# Fitting a minibinder to an NlpE-like protein

How can a small helical protein cover a surface that is both oily and charged? This site on an NlpE-like protein from Flavobacteriaceae mixes tyrosines, methionines and leucines with loops rich in aspartate. A binder must bury nonpolar surface while giving polar groups partners to replace the water they lose.

Target sequence: MQKIIFIVLFQITTNCFSQELNCSAFKNGTFTYTDPDYADLLTIRTDSIQIDTYPKLNLEMTSTVTWLSDCKYQMVYTKVNDPKMQPIIGVKYVIEIIEINDNKIICQTDSGDVIIKQEMIKLK

Starting binder: GEEEAEELELLLRILRKHFTSEELEEVKKMAKVGSKDPDSEAAKELRAILRKGADSGGNKEVMKEVRKELKEFAEKNKDLFGDKYPDIIKVFSQ

Backbone model:
Amino acid sequence: MQKIIFIVLFQITTNCFSQELNCSAFKNGTFTYTDPDYADLLTIRTDSIQIDTYPKLNLEMTSTVTWLSDCKYQMVYTKVNDPKMQPIIGVKYVIEIIEINDNKIICQTDSGDVIIKQEMIKLK
Amino acid sequence: GEEEAEELELLLRILRKHFTSEELEEVKKMAKVGSKDPDSEAAKELRAILRKGADSGGNKEVMKEVRKELKEFAEKNKDLFGDKYPDIIKVFSQ
Repeated sequence: MQKIIFIVLFQITTNCFSQELNCSAFKNGTFTYTDPDYADLLTIRTDSIQIDTYPKLNLEMTSTVTWLSDCKYQMVYTKVNDPKMQPIIGVKYVIEIIEINDNKIICQTDSGDVIIKQEMIKLK
Repeated sequence: GEEEAEELELLLRILRKHFTSEELEEVKKMAKVGSKDPDSEAAKELRAILRKGADSGGNKEVMKEVRKELKEFAEKNKDLFGDKYPDIIKVFSQ
């Protein structure tokens, strides 16, 4: 009895660890950061466009979005309303959603020798 | 002056997604110390390092160089950071 129950529990936990994320609900929406220092920033993602707004700086950055897989996308900056930031146009990076908890996601990017994880929350 | 403070805030907002949480906290500490005298050579150097990262949009090879330069900057200005220095250097020596 006890060994049979242990085997069943092991197989259940193994199956849970092998399940893939369903990122479909996070491909579109309005997001902010859970870090309170950045909670005034908004990321609006629709179809193939992302707009990042920084209201305190009157800054707006636009990028194209290309989904590389179900949970991974590339963004490329195409427009910015601040002349000081013009060098960012054409820069690419890849973001992967690696964790989902309710309306919160963990986004991961590779930044040189380190992996960057950022927690965002979907507002709508 | 005001222009220098606005630039630093812009750079930190852009770079926030290209640093770990630990790195961002230590960069904010260095920036706060530098903002006491924004025309100092240290404050100018810090802004130049951060500008390099921001202008690249967080390019992986550029950010690797930026991290190295931040470590060297912290070592060069150890006395400026005082009791904040151990945490700064720990984060950028990893």

All structures and outcomes here come from computation, with no experimental measurement. Each step makes one or more substitutions in the baseline, the best binder so far. Target residues are labelled as such, and all others belong to the binder.

## 1. What does R67->E do?

R67, in helix 4, hydrogen-bonds to target S111 and rests against target V114.

Result: The variant scores far below the baseline and is dropped. No reliable binding pose emerges. Glutamate probably cannot replace arginine's hydrogen bonds, and this acidic target loop may repel it.

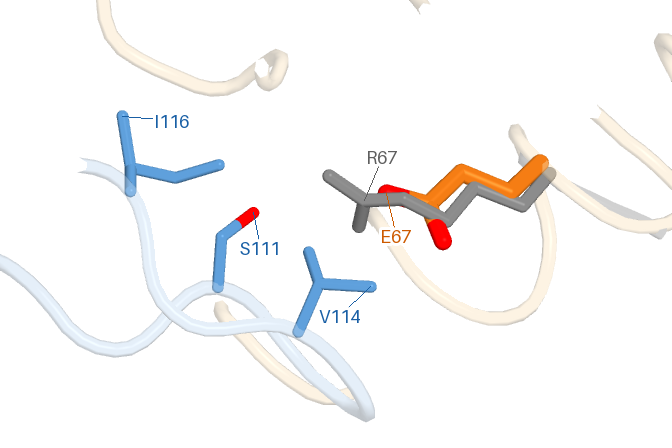
R67->E laid onto the earlier pose near target S111, V114 and I116, with the old side chain gray, the new one orange and target residues blue. Dashes in these pictures mark polar contacts in a single prediction; some don't hold up in repeat predictions, and the text doesn't count them.

## 2. How does R13->N + R16->T fare?

Both helix 1 arginines touch target Y38 and L41. R13 also forms a salt bridge with target D40, while R16 hydrogen-bonds to target Y33 and Q118.

Result: The pair is expected to reduce affinity and is set aside. The binder's placement becomes uncertain. Short polar side chains may cover this patch poorly, but neither substitution can be singled out.

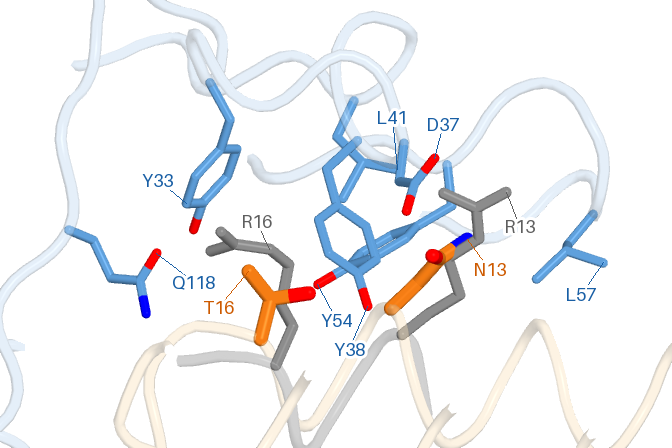
R13->N + R16->T near target Y33, Y38, L41 and Y54.

## 3. What follows from M63->I + R67->K?

In helix 4, M63 grazes target S111, the residue to which R67 hydrogen-bonds.

Result: Predicted affinity falls sharply, so the baseline stands. The complex cannot be modelled with confidence. Lysine keeps the positive charge, suggesting that arginine's forked, hydrogen-bonding tip matters, though M63->I may share responsibility.

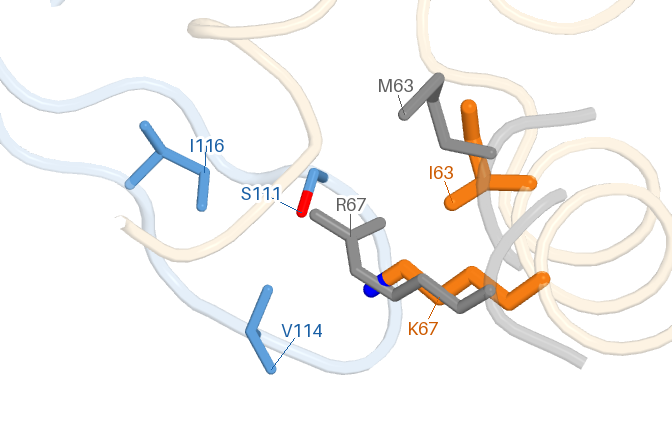
M63->I + R67->K beside target S111, V114 and I116.

## 4. What is the effect of I14->M + L24->W?

I14, in helix 1, sits against target Y54, M61 and M85. L24, in helix 2, touches target Y38.

Result: This pair scores far above the baseline and replaces it. M14 meets target M61, M85 and I88, and W24 lies against target D37. R16 trades its bonds to target Y33 and Q118 for a salt bridge with target D35. Flexible methionine may suit the nonpolar patch, although the two effects are not separated.

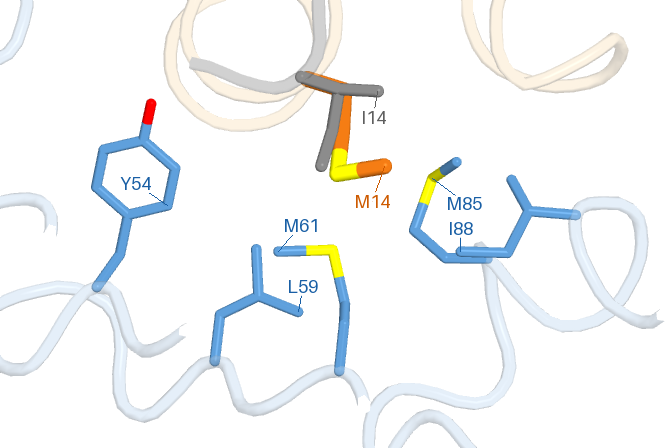
I14->M among target Y54, M61, M85 and I88.

## 5. What happens with G57->I?

G57, in a loop, only brushes target I88, V91 and Y93.

Result: The substitution is expected to enhance affinity and is carried forward. I57 covers target P87 and I88, and the binder shifts, bringing K17 against target T109. Either the added nonpolar contact or the new placement could account for the gain.

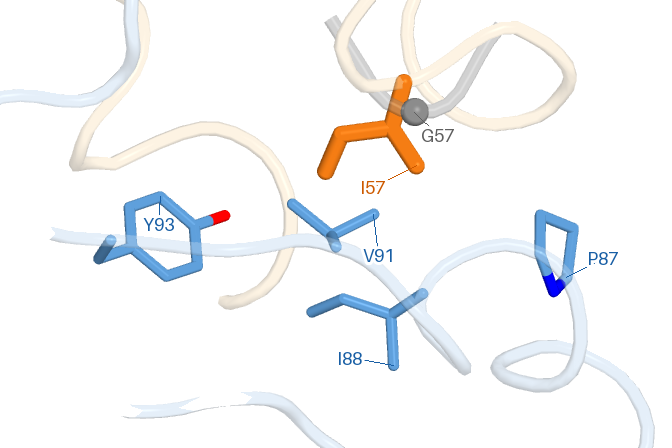
G57->I near target P87, I88, V91 and Y93, with the old binder laid onto the new pose.

## 6. How does T20->V + D55->W compare?

Loop residue T20 touches target V114, and D55, in helix 3, grazes target P87.

Result: The variant scores far below the baseline and is discarded. There is no dependable pose to explain why. Tryptophan may be too bulky here, or the loop may need threonine's hydroxyl.

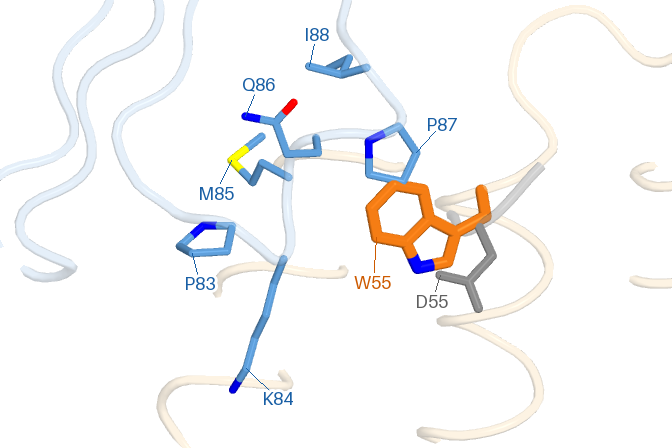
D55->W laid onto the earlier pose beside target K84, M85 and P87.

## 7. What does K60->A change?

K60, in helix 4, lies against target D113.

Result: Predicted affinity is about the same, and the baseline stays. Alanine still touches target D113, so lysine's length and charge appear dispensable.

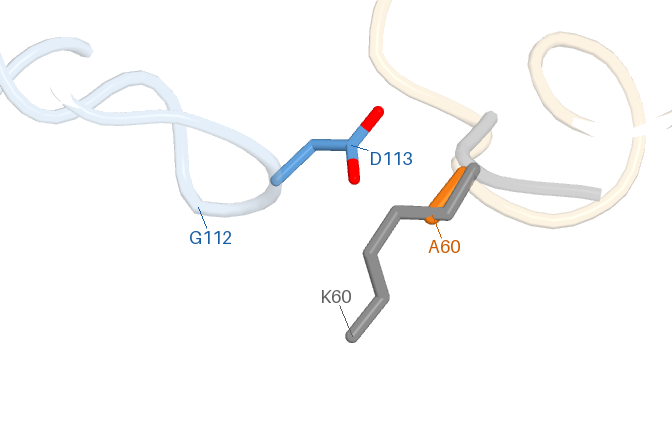
K60->A beside target G112 and D113.

## 8. How does R13->K fare?

R13 now rests on target Y38 and Y54.

Result: Lysine scores level with the baseline and is not adopted. It contacts target Y54 and L57. Both side chains have long hydrocarbon stems, which probably serve similarly against these residues.

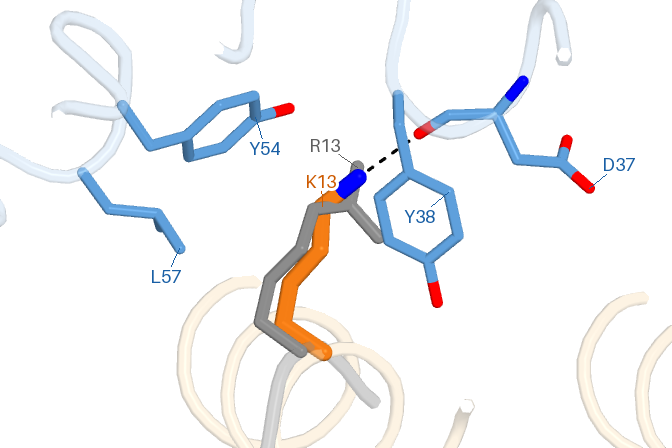
R13->K near target Y38, Y54 and L57.

## 9. What comes of K17->P + I57->G?

Loop residue K17 touches target Y93, T109 and I116, and its backbone hydrogen-bonds to target S111. I57 covers target P87 and I88.

Result: Little change in affinity is expected, and the baseline holds. In a shifted pose, P17 meets target Y38 and makes a backbone hydrogen bond to target Y93, while G57 makes only faint contact. The new arrangement may offset the loss of isoleucine.

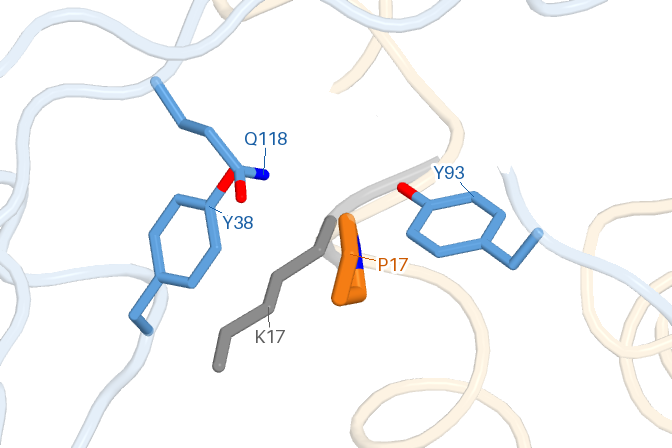
K17->P near target Y38, Y93 and Q118, with the old binder laid onto the new pose.

## 10. What does R16->I + D55->K do?

R16 leans on target Y38, while D55 hardly reaches target P87.

Result: The pair scores below the baseline and is dropped. I16 and K55 make the same contacts as their predecessors, so contacts do not explain the decline.

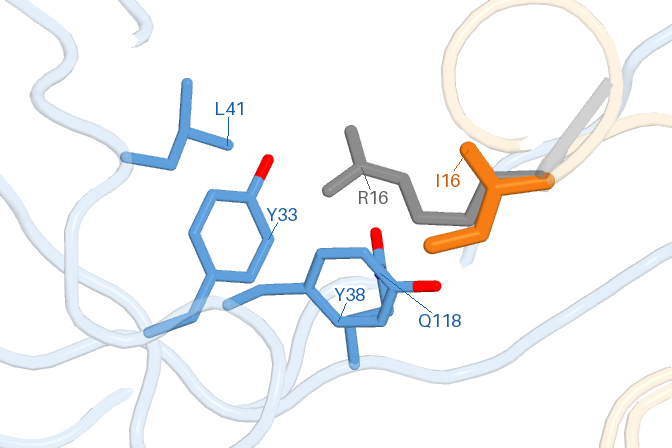
R16->I near target Y33, Y38, L41 and Q118.

## 11. What is the effect of A54->L?

A54, in helix 3, skims target P87.

Result: The variant roughly ties with the baseline, which is retained. L54 reaches target M85, but L10 loses target L59 and K84, so the gains and losses may cancel.

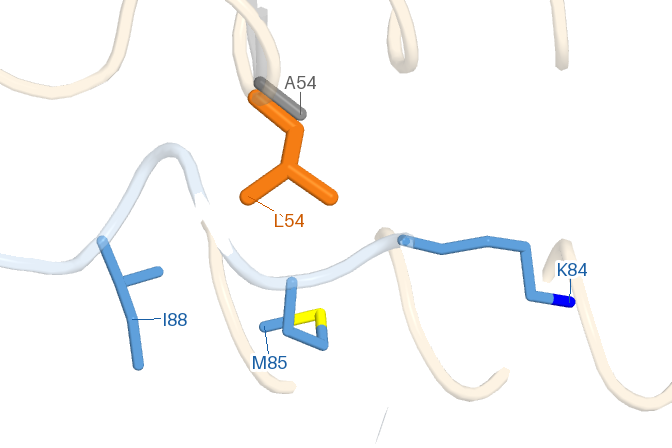
A54->L beside target K84, M85 and I88.

## 12. What happens with E6->R + E9->R?

Both helix 1 glutamates touch target L57.

Result: Expected affinity is essentially unchanged, and neither substitution is kept. R6 forms a salt bridge with target D82 and hydrogen-bonds to the backbone of target L57, a residue R9 still touches. The new polar bonds may only repay the cost of displacing water.

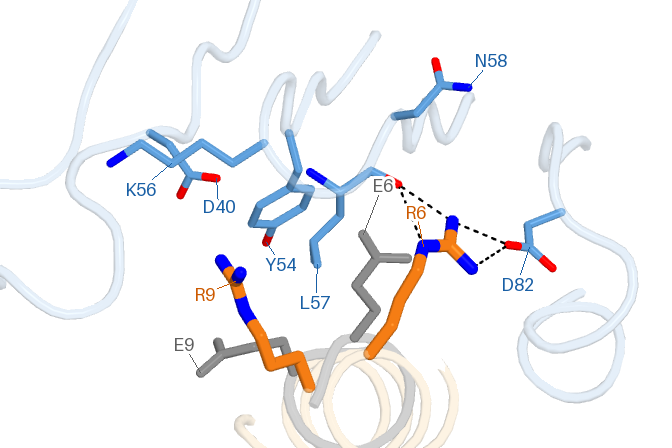
E6->R + E9->R near target K56, L57 and D82.

## 13. How does R16->P + D55->V compare?

In the baseline, R16 contacts target Y38 and D55 brushes target P87.

Result: This pair is expected to reduce affinity greatly and is discarded. The binder adopts a different pose, with V55 on target Y54, L59 and M61 and no lasting contact for P16. Proline may disturb helix 1, or valine may favor the competing placement.

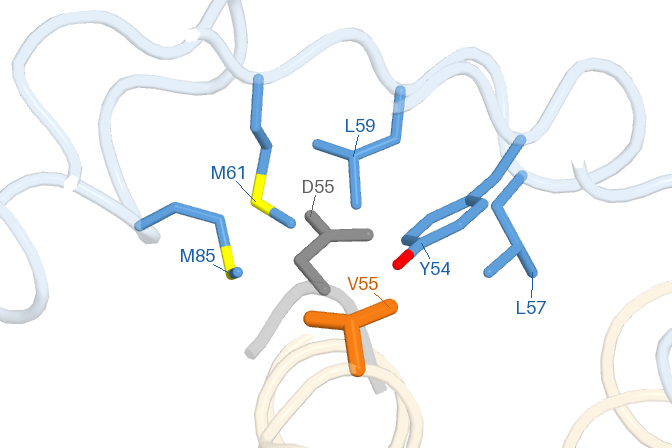
D55->V near target Y54, L59 and M61, with the old binder laid onto the new pose.

## 14. What follows from R13->F + K17->N?

R13 lies on target Y38 and Y54. K17 contacts target Y93, T109, S111 and I116.

Result: The variant scores above the baseline and takes its place. F13 nestles among target Y38, L41, Y54, L57, L59, M61 and M85. N17 keeps the contacts with target S111 and I116 and adds a hydrogen bond to target Q118. An aromatic ring plausibly fills the hydrophobic pocket better than a charged chain, though both substitutions may contribute.

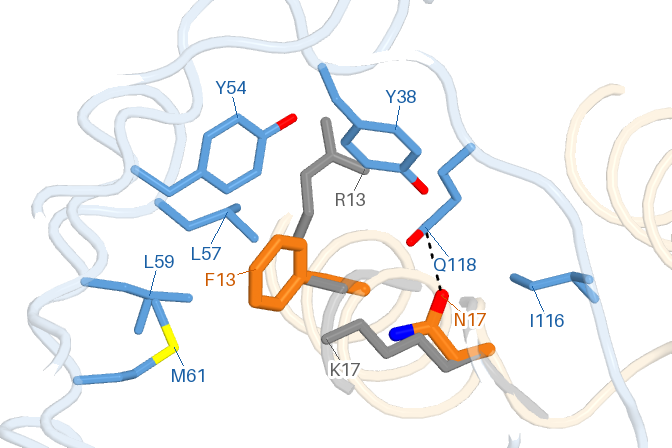
R13->F + K17->N among target Y38, Y54, M61, I116 and Q118.

## 15. What does R16->M + F19->I change?

R16 rests on target Y38, and loop residue F19 grazes target V114 and I116.

Result: Affinity is predicted to fall, so the baseline remains. The new side chains keep those contacts, but F13 loses target L57, T20 loses target V114 and I57 loses target I88. The harm may therefore be indirect.

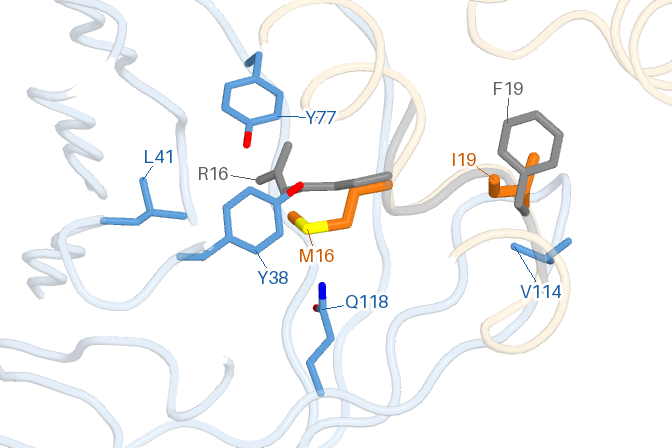
R16->M + F19->I near target Y38, L41, V114 and Q118.

## 16. How does W24->D fare?

W24 by now makes only glancing contact with target Y38.

Result: Aspartate scores on a par with the baseline and is not kept. It has no stable target contact. Tryptophan thus seems unimportant in this baseline, hinting that M14 mattered more in step 4.

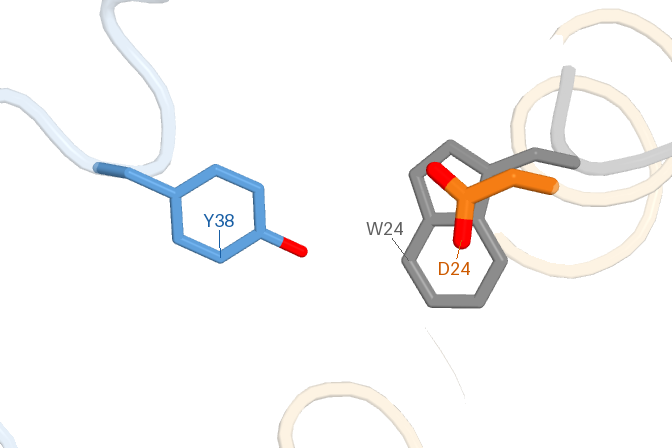
W24->D beside target Y38.

## 17. What comes of L10->I + K60->S?

L10, in helix 1, touches target L59, K84 and M85. K60 lies along target G112 and D113.

Result: No real change in affinity is expected, and the baseline stands. I10 retains only target K84, while S60 hydrogen-bonds to target G112 and D113. R67 loses its salt bridge with target D113. The new bonds may balance these losses.

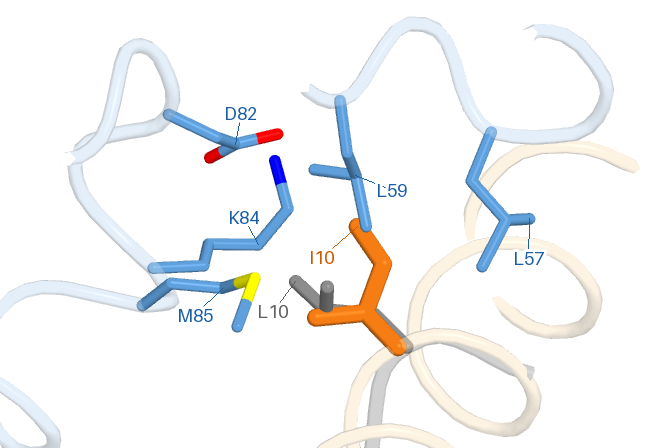
L10->I near target L59, K84 and M85.

## 18. What happens with W24->L + I57->G?

W24 skims target Y38, and I57 sits on target P87 and I88.

Result: The pair scores about even with the baseline and is not adopted. Both new residues make only light contact, while M14 takes up target P87 and I88. That compensation may explain why isoleucine can be spared here.

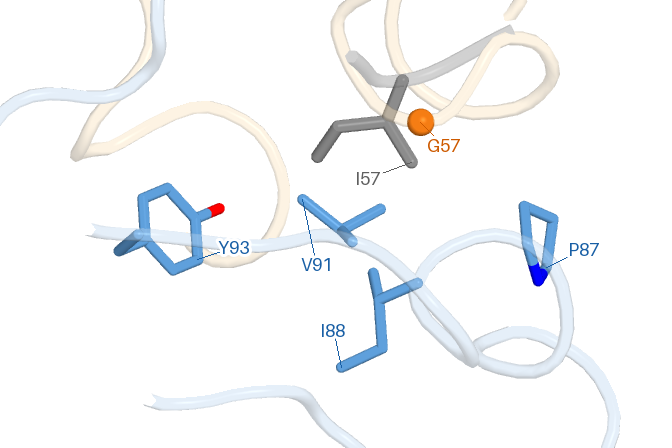
I57->G near target P87, I88, V91 and Y93.

## 19. What is the effect of F13->P + A54->L?

F13 fills the pocket running from target Y38 to target M85, and A54 brushes target P87.

Result: The variant scores below the baseline and is dropped. P13 touches only target Y38 and Y54, while L54 meets target M85. Since A54->L alone is neutral in step 11, proline is the likelier cause, perhaps by underfilling the pocket and straining helix 1.

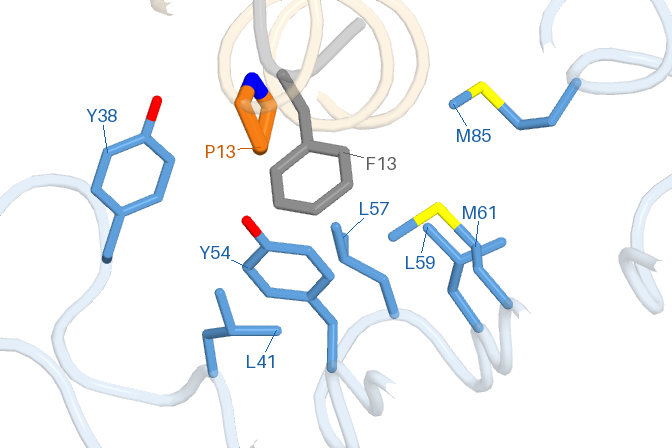
F13->P among target Y38, Y54, L59, M61 and M85.

## What does this target want from a binder?

The best design comes from step 14 and scores far above the start. It carries R13->F + I14->M + K17->N + L24->W + G57->I, and its interface is predicted with confidence.

Best binder: GEEEAEELELLLFMLRNHFTSEEWEEVKKMAKVGSKDPDSEAAKELRAILRKGADSIGNKEVMKEVRKELKEFAEKNKDLFGDKYPDIIKVFSQ

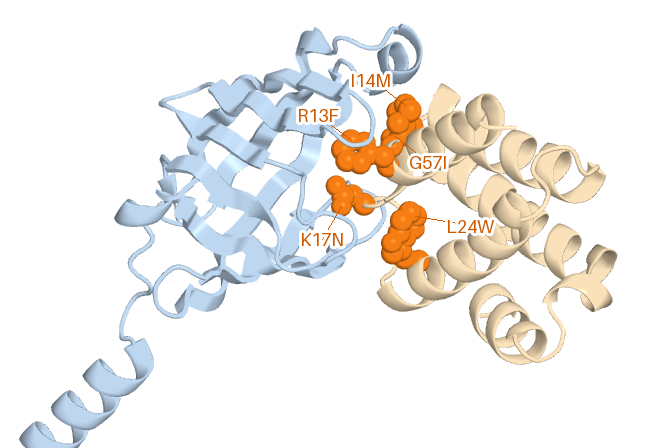
The whole final complex, with the target pale blue, the binder pale orange and side chains that differ from the start as orange spheres.

The predictions favor a hydrophobic center on helix 1, with aromatic F13 in the pocket around target Y54 and M61, and L10 and flexible M14 against target M85. Nonpolar cover for target P87 and I88 also seems useful, whether from I57 or M14.

Around that center they favor polar partners: N17 for target Q118, H18 for target Y93, and arginine at position 67 for the loop bearing target S111 and D113. The benefits of F13, M14 and N17 are inferred from paired substitutions. Positions 6, 9, 24, 54 and 60 tolerate the changes tried.

The predictions argue against glutamate at position 67, and probably against lysine there and proline in helix 1. Every variant replacing R16 or D55 also scores below its baseline, always alongside another substitution, so keeping both is the cautious choice.